The starting design is a 65-residue minibinder with three helices, and modelling finds no reliable way to seat it on its target, the small ribosomal subunit protein uS7c from Pentapetalae.

Target sequence: MSRRGTLKIKRKKKTADPIFRKRLVMMVINRILKDGKKSAAYQIFYGAVKELKKKQKIKPLSLLRKAIQEVTPTIGVKGRRKGKATHQVPIEIPQRRGITLAICWLLRAARKRPGGNMALKFSSELMDAAKGRGGAIRKKEEAYRMAEANRVLALLR

Starting design: MSDYEFIDSILSQVEKKTKSPAQKRLAREQKKYLKKAEELGMSSSEALKKFSKAVDGFIKIKEAE

Backbone model:
């Protein structure tokens, strides 16, 4: 039954994980606009891709991955009760959660850039993040400062 | 609050509250470094790397004591 109905039809050969590439793009698109207007979110995202193609000789999806990788945190803080007080302790952040945070920080930082064209702002933030600069990187650095501060302040107890 | 102001406030807390003379000296040295780094326009990324190394130093001093 199932064997007979399934001929291996060669439709499209993929050398990389297409689910991972699609999932990352959709994770970004789903966070561009909160009101569910996906056609507008698609326009913003692919507008940013077009700008990246103009300004860079690197493939836009490779640049997106690099930017997300640079912004992805691996350490954060969590409230922990010690006696009757609560204090912050450093924790490791799972990769999936870290990628989600990186995307949110990139989009938030892009929105804060001057100008009215979100596609341009997002492309600029992505290029900066891939180089270790920009608002999303500063937010990641803030999180690391908080983790390091809590490491050293724990010594004073 | 700037990155430099934040790091300075943490180092000041260490300096005031630590019982270790070695940690107190390290905190003072790091505060001086931070002031000069800010005056020279050093990036916050470099300042954070230096702060992370200082944090490791405070921990090593505690472990040795």
């Amino acid at each position: 039954m199932s064997r007979r109905g399934t001929l291996k039809i060669k439709r499209k050969k993929k050398t990389a994980d297409p689910i991972f590439r699609k999932r990352l793009v959709m994770m970004v698109i789903n966070r561009i606009l909160k009101d569910g207007k996906k056609s507008a979110a698609y326009q913003i995202f692919y507008g940013a891709v077009k700008e990246l193609k103009k300004k860079q000789k690197i493939k836009p999806l490779s640049l997106l991955r690099k930017a997300i990788q640079e912004v992805t945190p691996t350490i954060g803080v969590k409230g922990r009760r010690k006696g009757k007080a609560t204090h912050q302790v450093p924790i490791e952040i799972p990769q999936r959660r870290g990628i989600t945070l990186a995307i949110c920080w990139l989009l938030r930082a892009a929105r804060k850039r001057p100008g009215g064209n979100m596609a341009l702002k997002f492309s600029s933030e992505l290029m900066d993040a891939a180089k270790g600069r920009g608002g999303a990187i500063r937010k990641k650095e803030e999180a690391y400062r908080m983790a390091e501060a809590n490491r050293v302040l724990a010594l004073l107890r | 609050m700037s990155d430099y102001e934040f790091i300075d406030s943490i180092l000041s807390q260490v300096e005031k509250k630590t019982k270790s003379p070695a940690q107190k000296r390290l905190a003072r040295e790091q505060k001086k470094y931070l002031k000069k780094a800010e005056e020279l326009g050093m990036s916050s990324s470099e300042a954070l790397k230096k702060f992370s190394k200082a944090v490791d130093g405070f921990i090593k001093i505690k472990e040795a004591e």

Every effect described here is inferred from computed structures, and neither the structures nor the outcomes have been confirmed by experiment. Each candidate is made by changing the working design, the best binder so far, and is compared with it.

## Candidate 1: F58P

Judged against the starting design, F58P confers diminished predicted binding. Neither version settles on the target, so contacts offer no explanation, although proline lacks a backbone amide hydrogen and may disturb helix 3. Phe58 stays.

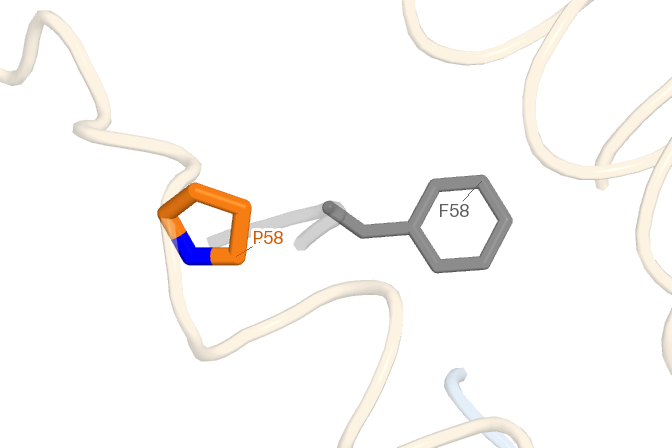
F58P, with the old binder laid onto the new pose and no target residue near enough to draw; close-ups show old side chains in gray, new ones in orange and target residues in blue. Throughout, dashed lines are the polar contacts of just the one model drawn; some don't hold up in repeat predictions, and the text doesn't count them.

## Candidate 2: F51Q

It seems that F51Q is unfavorable to predicted binding. An aromatic ring on helix 3 gives way to a polar amide, perhaps removing useful hydrophobic surface, but the binder's placement is uncertain both before and after. Phe51 is retained.

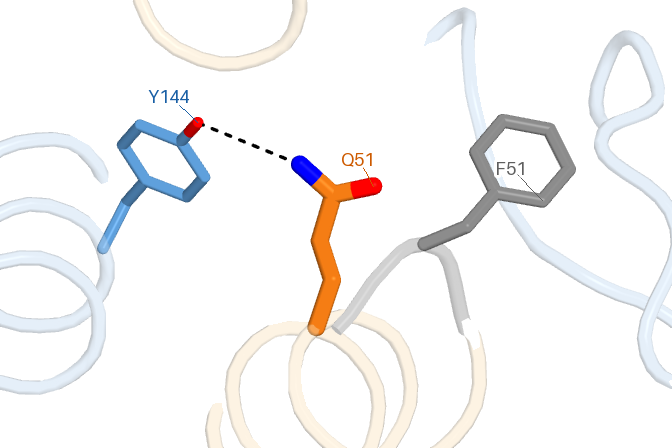
F51Q near target Tyr144, with the old binder laid onto the new pose.

## Candidate 3: A22K

A22K renders the modelled binder stickier toward the target. The binder now adopts a defined pose, yet Lys22, on helix 2, makes no lasting contact with the target. The benefit is presumably indirect, and A22K enters the working design.

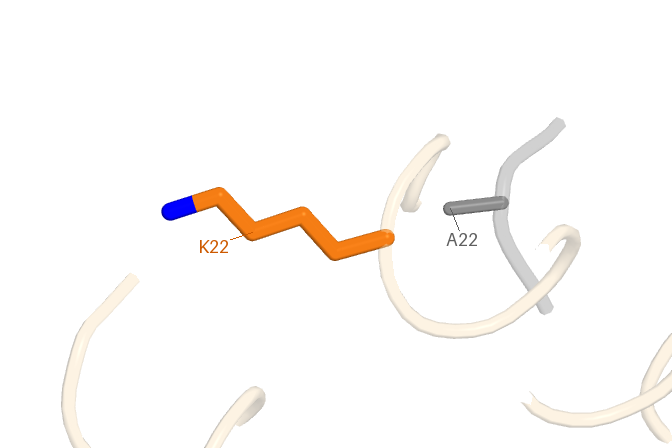
A22K, with no target residue close enough to be drawn.

## Candidate 4: I59V

For I59V, predicted binding is lower. Ile59, on helix 3, rests against target Leu155, whereas the valine variant has no dependable pose. Valine is one carbon shorter and may not reach far enough to sustain this hydrophobic contact. Ile59 remains.

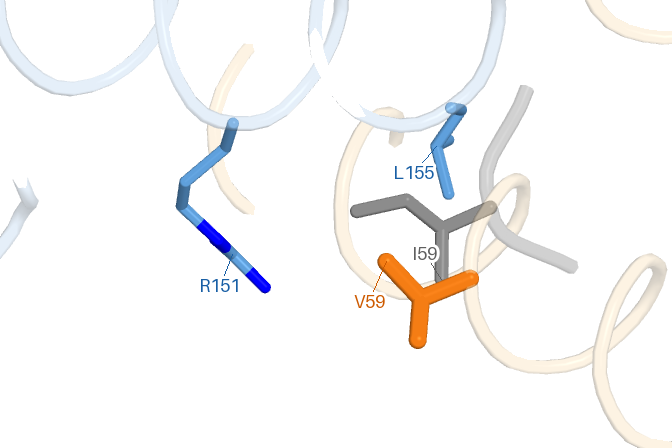
I59V beside target Arg151 and Leu155.

## Candidate 5: K36E and S45K

Computed binding strength for the variant with K36E and S45K seems higher than for the working design. Position 36, on helix 2, has no persistent target contact as either residue. On helix 3, Ser45 likewise has none, but Lys45 just grazes target Glu141. Attraction between these opposite charges may help, though the two changes are not tested separately. Both are carried forward.

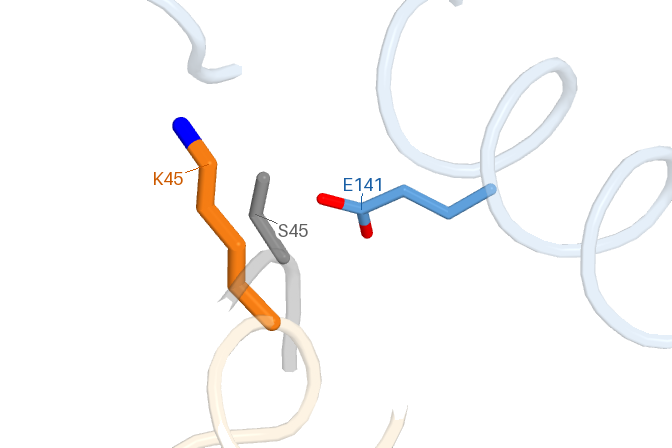
S45K beside target Glu141.

## Candidate 6: K17W and F51K

Relative to the working design, K17W with F51K confers greatly diminished predicted binding. Lys17, on helix 1, lies against target Leu156, and Phe51 covers target Glu148 and Ala149; the variant cannot be placed with confidence. Tryptophan may be too bulky, or lysine a poor substitute for the flat, nonpolar ring. Neither change is kept.

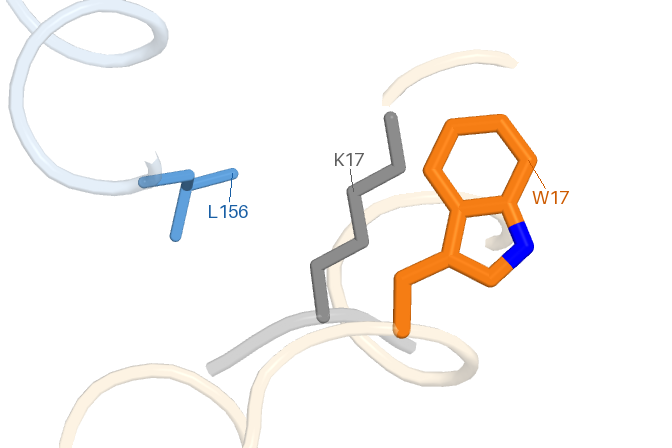
K17W near target Leu156, with the variant laid onto the earlier pose.

## Candidate 7: D56N

D56N appears unfavorable to binding in the model. Asp56, on helix 3, forms a salt bridge with target Arg151, while Asn56 makes a hydrogen bond to the same arginine. Because the two side chains are nearly identical in shape, the loss probably reflects the missing negative charge. Asp56 stays.

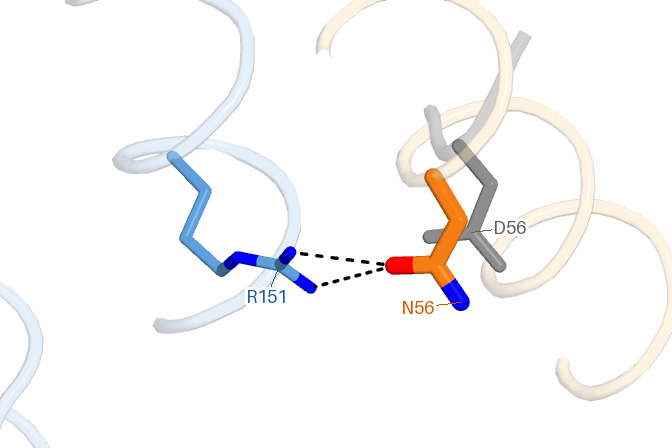
D56N beside target Arg151.

## Candidate 8: L48D and D56K

Together, L48D and D56K are predicted to make the binder much less sticky. Leu48, on helix 3, nestles against target Glu141 and Arg145, and Asp56 pairs with Arg151; afterward, no reliable pose remains. Either change could introduce repulsion, with Asp48 near the glutamate and Lys56 near Arg151. Both are discarded.

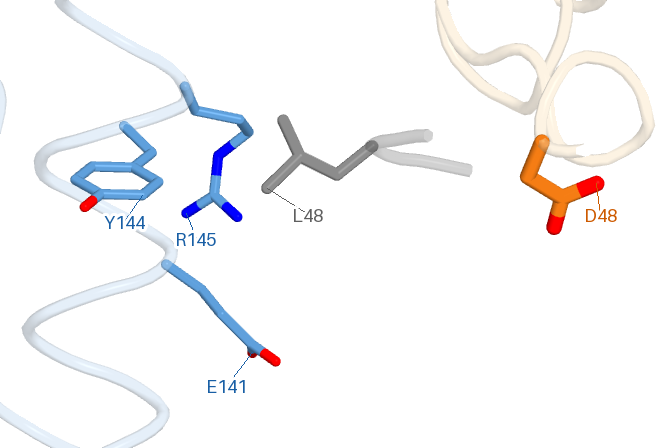
L48D near target Glu141, Tyr144 and Arg145, with the variant laid onto the earlier pose.

## Candidate 9: I10L and L48A

For I10L with L48A, modelled binding is far lower. Ile10, on helix 1, meets target Ala149 and Leu153, while Leu48 lies on Glu141 and Arg145. The variant's placement is unresolved. Leucine shifts the branch point at position 10 and alanine removes most of the side chain at 48, so either could spoil the fit. The working design stands.

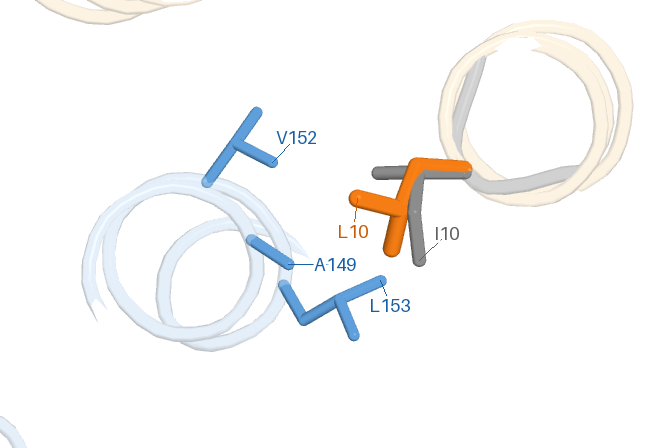
I10L near target Ala149, Val152 and Leu153, with the variant laid onto the earlier pose.

## Candidate 10: F51K and F58V

Predicted binding strength with F51K and F58V seems far below that of the working design. Helix 3 gives up the ring of Phe51, on target Glu148 and Ala149, and that of Phe58, on Val152, and the pose becomes uncertain. Reduced hydrophobic coverage is a plausible cause, though it cannot be assigned to one change. Both phenylalanines stay.

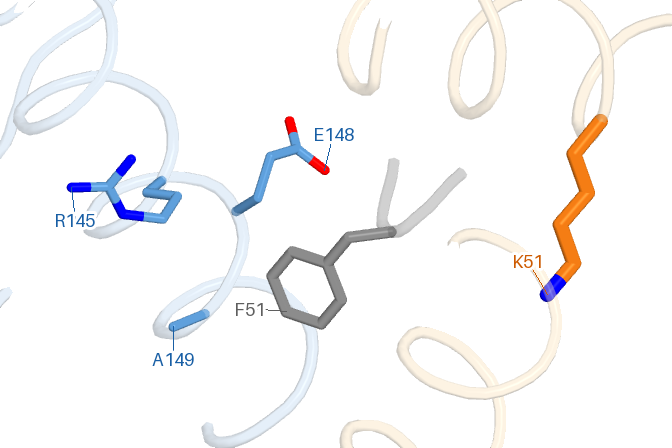
F51K near target Arg145, Glu148 and Ala149, with the variant laid onto the earlier pose.

## Candidate 11: I7V and F58D

Against the working design, I7V with F58D confers sharply reduced predicted binding. Ile7, on helix 1, only brushes target Arg145, whereas Phe58 sits against Val152. The variant has no settled pose. Burying a carboxylate against valine would be costly, which makes F58D the likelier cause, although it is not isolated. Neither change is adopted.

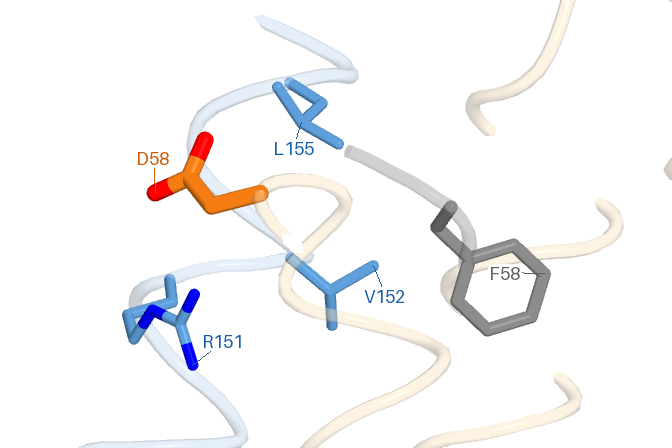
F58D near target Arg151, Val152 and Leu155, with the variant laid onto the earlier pose.

## Candidate 12: D3E, F6V, K17N and D56H

The combination of D3E, F6V, K17N and D56H appears strongly unfavorable to computed binding. In the working design, Asp3 and Asp56 form salt bridges with target Arg145 and Arg151. Phe6, on helix 1, spans target Arg145, Met146 and Ala149, and Lys17 touches Leu156. The variant lacks a trustworthy pose. Glu3 preserves the charge, but the other changes shorten packing side chains or remove an acid, and any could contribute. All are dropped.

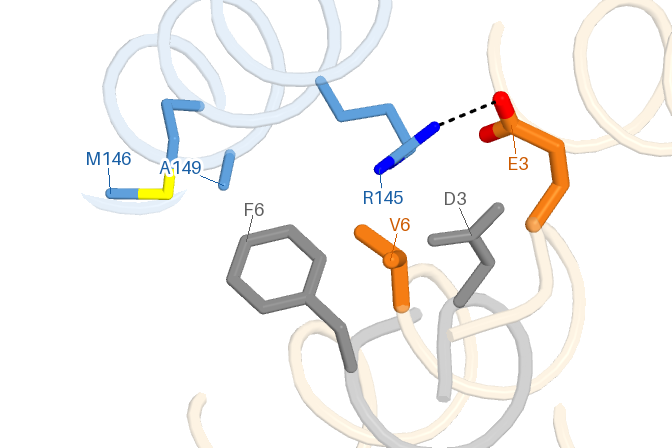
F6V and D3E near target Arg145, Met146 and Ala149.

## Candidate 13: D3H and I10V

D3H and I10V render the binder much stickier in the prediction. On helix 1, His3 trades the aspartate's salt bridge with target Arg145 for hydrogen bonding and packing with both Glu141 and Arg145. Histidine can donate and accept hydrogen bonds, which may suit this oppositely charged pair. Val10 keeps the isoleucine's contacts with target Ala149 and Leu153.

Elsewhere in the binder, the Met1 backbone gains a hydrogen bond to Arg145, and Lys45 forms a salt bridge with Glu141. Ser52 stops packing against target Glu148 and hydrogen bonds to target Tyr144. The gain cannot be divided between the two changes, and both join the working design.

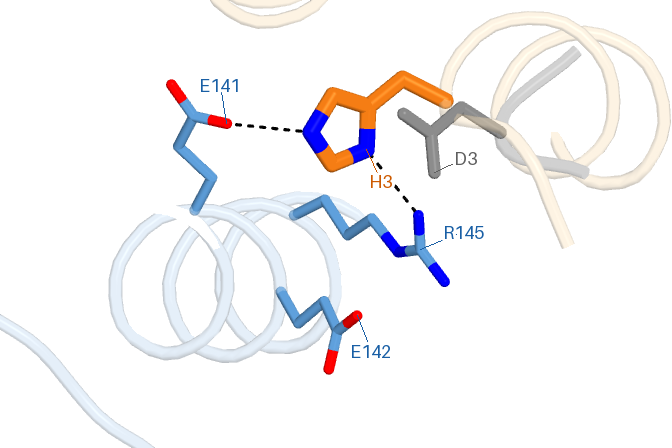
D3H beside target Glu141, Glu142 and Arg145.

## Candidate 14: Q13D, K17M, Q23L and D56Y

With Q13D, K17M, Q23L and D56Y, expected binding is much lower. Gln13 and Lys17 of helix 1 lie against target Leu153 and Leu156, respectively, and Gln23 of helix 2 skims Leu155 and Leu156. Asp56 pairs with target Arg151, despite sitting near the like charge of Glu148. No clear pose survives. Placing an acid beside Leu153 and removing the salt bridge are both plausible costs, and the set is rejected.

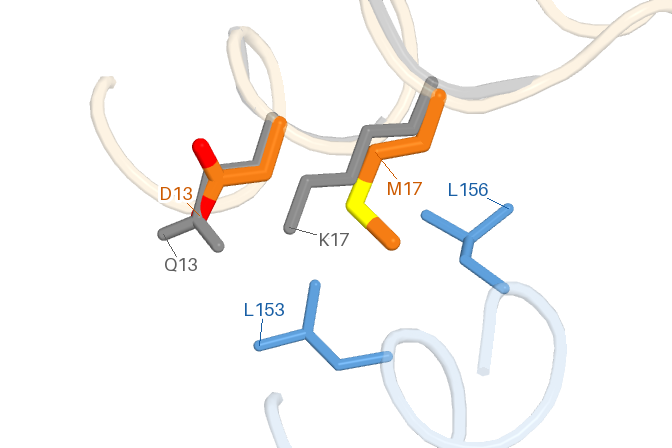
Q13D and K17M near target Leu153 and Leu156, with the variant laid onto the earlier pose.

## Candidate 15: V14I

Modelled binding strength for the V14I variant seems far lower than for the working design. Val14, on helix 1, fits against target Val152 and Leu156, while the isoleucine variant has no reliable placement. The extra carbon may be hard to accommodate in this particular sequence. Val14 is kept at this step.

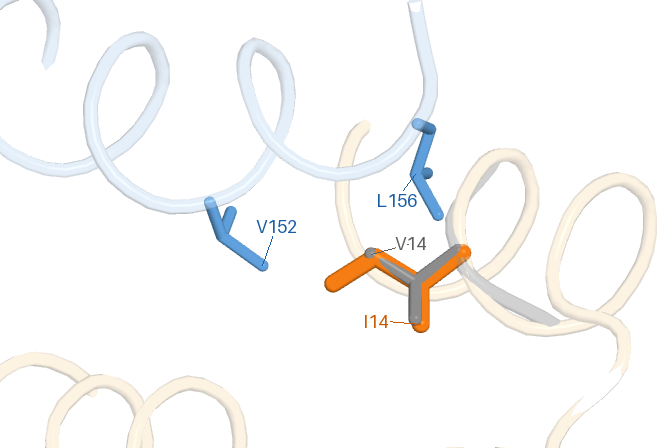
V14I near target Val152 and Leu156, with the variant laid onto the earlier pose.

## Candidate 16: H3K and V55L

Judged against the working design, H3K with V55L confers much weaker predicted binding. His3 engages target Glu141 and Arg145, and Val55, on helix 3, is tucked against Glu148, Arg151 and Val152. The variant's position is uncertain. Lysine could be repelled by Arg145, or the larger leucine could crowd the interface. Neither is retained.

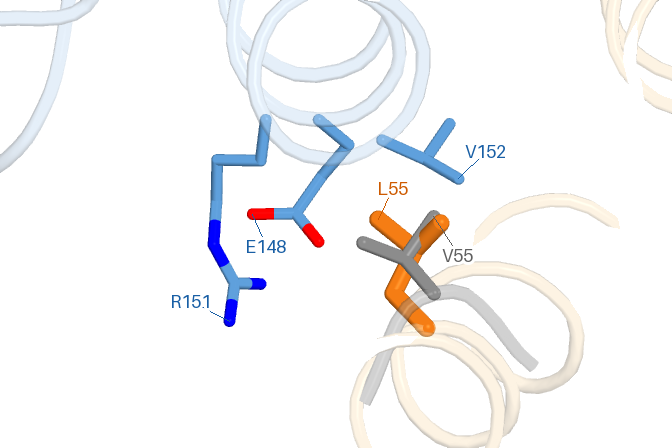
V55L near target Glu148, Arg151 and Val152, with the variant laid onto the earlier pose.

## Candidate 17: S2T, D8M, V14I and Q23L

It seems that S2T, D8M, V14I and Q23L are jointly favorable to predicted binding. Thr2, in the opening loop, grazes target Arg145 as serine does, and position 8, on helix 1, has no stable target contact before or after. Ile14 keeps the contact with Val152 but not Leu156, and Leu23 loses the glutamine's slight contact with Leu155 and Leu156. The binder also loses the Met1 backbone hydrogen bond to Arg145 and the packing of Ile59 on Leu155.

These contacts do not explain the gain. Since V14I alone fares much worse, its effect appears to depend on the accompanying changes. All four are carried forward.

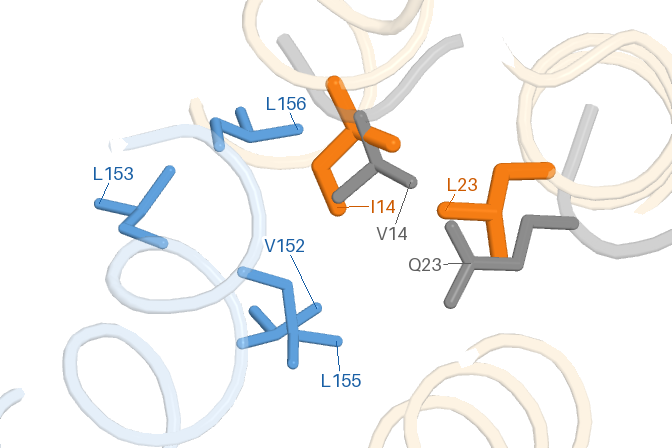
V14I and Q23L near target Val152, Leu153, Leu155 and Leu156.

## Candidate 18: L48E

L48E leaves the modelled binder far less sticky. Leu48 rests on target Glu141, and the glutamate variant has no credible pose. The change replaces a nonpolar side chain with an acid next to another acid. Together with the candidates containing L48D and L48A, this suggests a need for hydrophobic bulk, and Leu48 stays.

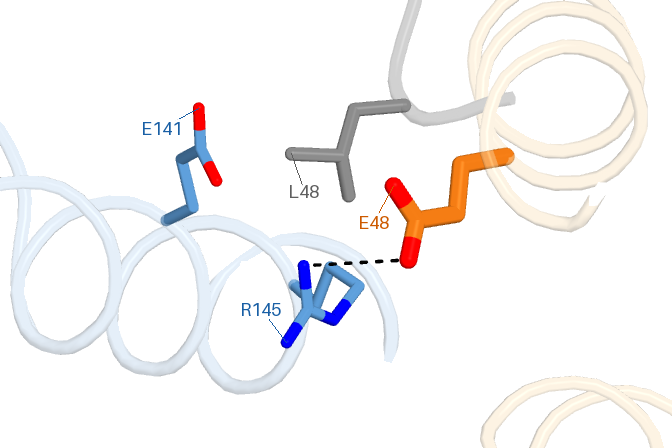
L48E near target Glu141 and Arg145.

## The final design and what the target favors

The best design overall is candidate 17, which carries S2T, D3H, D8M, I10V, V14I, A22K, Q23L, K36E and S45K. Its predicted binding is far better than that of the starting design, and its interface is modelled with confidence.

Final design: MTHYEFIMSVLSQIEKKTKSPKLKRLAREQKKYLKEAEELGMSSKEALKKFSKAVDGFIKIKEAE

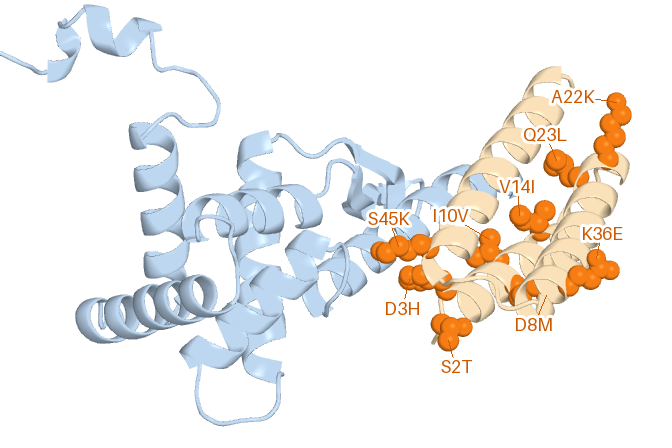
The final complex, with the target in pale blue, the binder in pale orange and side chains that differ from the start as orange spheres.

The predictions favor a binder that lays helices 1 and 3 along the target's helical surface from Glu141 to Leu156, with nonpolar side chains in the middle. On helix 1, Phe6 covers target Arg145, Met146 and Ala149, Val10 meets Ala149 and Leu153, and Ile14 meets Val152. The long side chains of Gln13 and Lys17 lie against Leu153 and Leu156. Helix 3 supplies Leu48 against target Glu141, Phe51 against Glu148 and Ala149, and Val55 against Glu148, Arg151 and Val152. Phe58, Ile59 and Lys62 continue this packing onto Val152, Arg151 and Leu155, respectively.

Around this core, the models favor polar groups matched to the target's charges. Binder His3 hydrogen bonds to Glu141 and Arg145, Lys45 pairs with Glu141 and bonds to the backbone of target Gly132, and Ser52 hydrogen bonds to Glu148. Position 56 appears to need an acid for target Arg151, even with Glu148 nearby.

Single changes argue against an acid at binder position 48, a neutral amide at 56, a shorter side chain at 59, glutamine at 51 and proline at 58. Combined changes suggest, less directly, avoiding the loss of the aromatic rings at 6, 51 and 58. Even conservative substitutions call for care, since the predictions accept isoleucine at 14 only alongside other changes.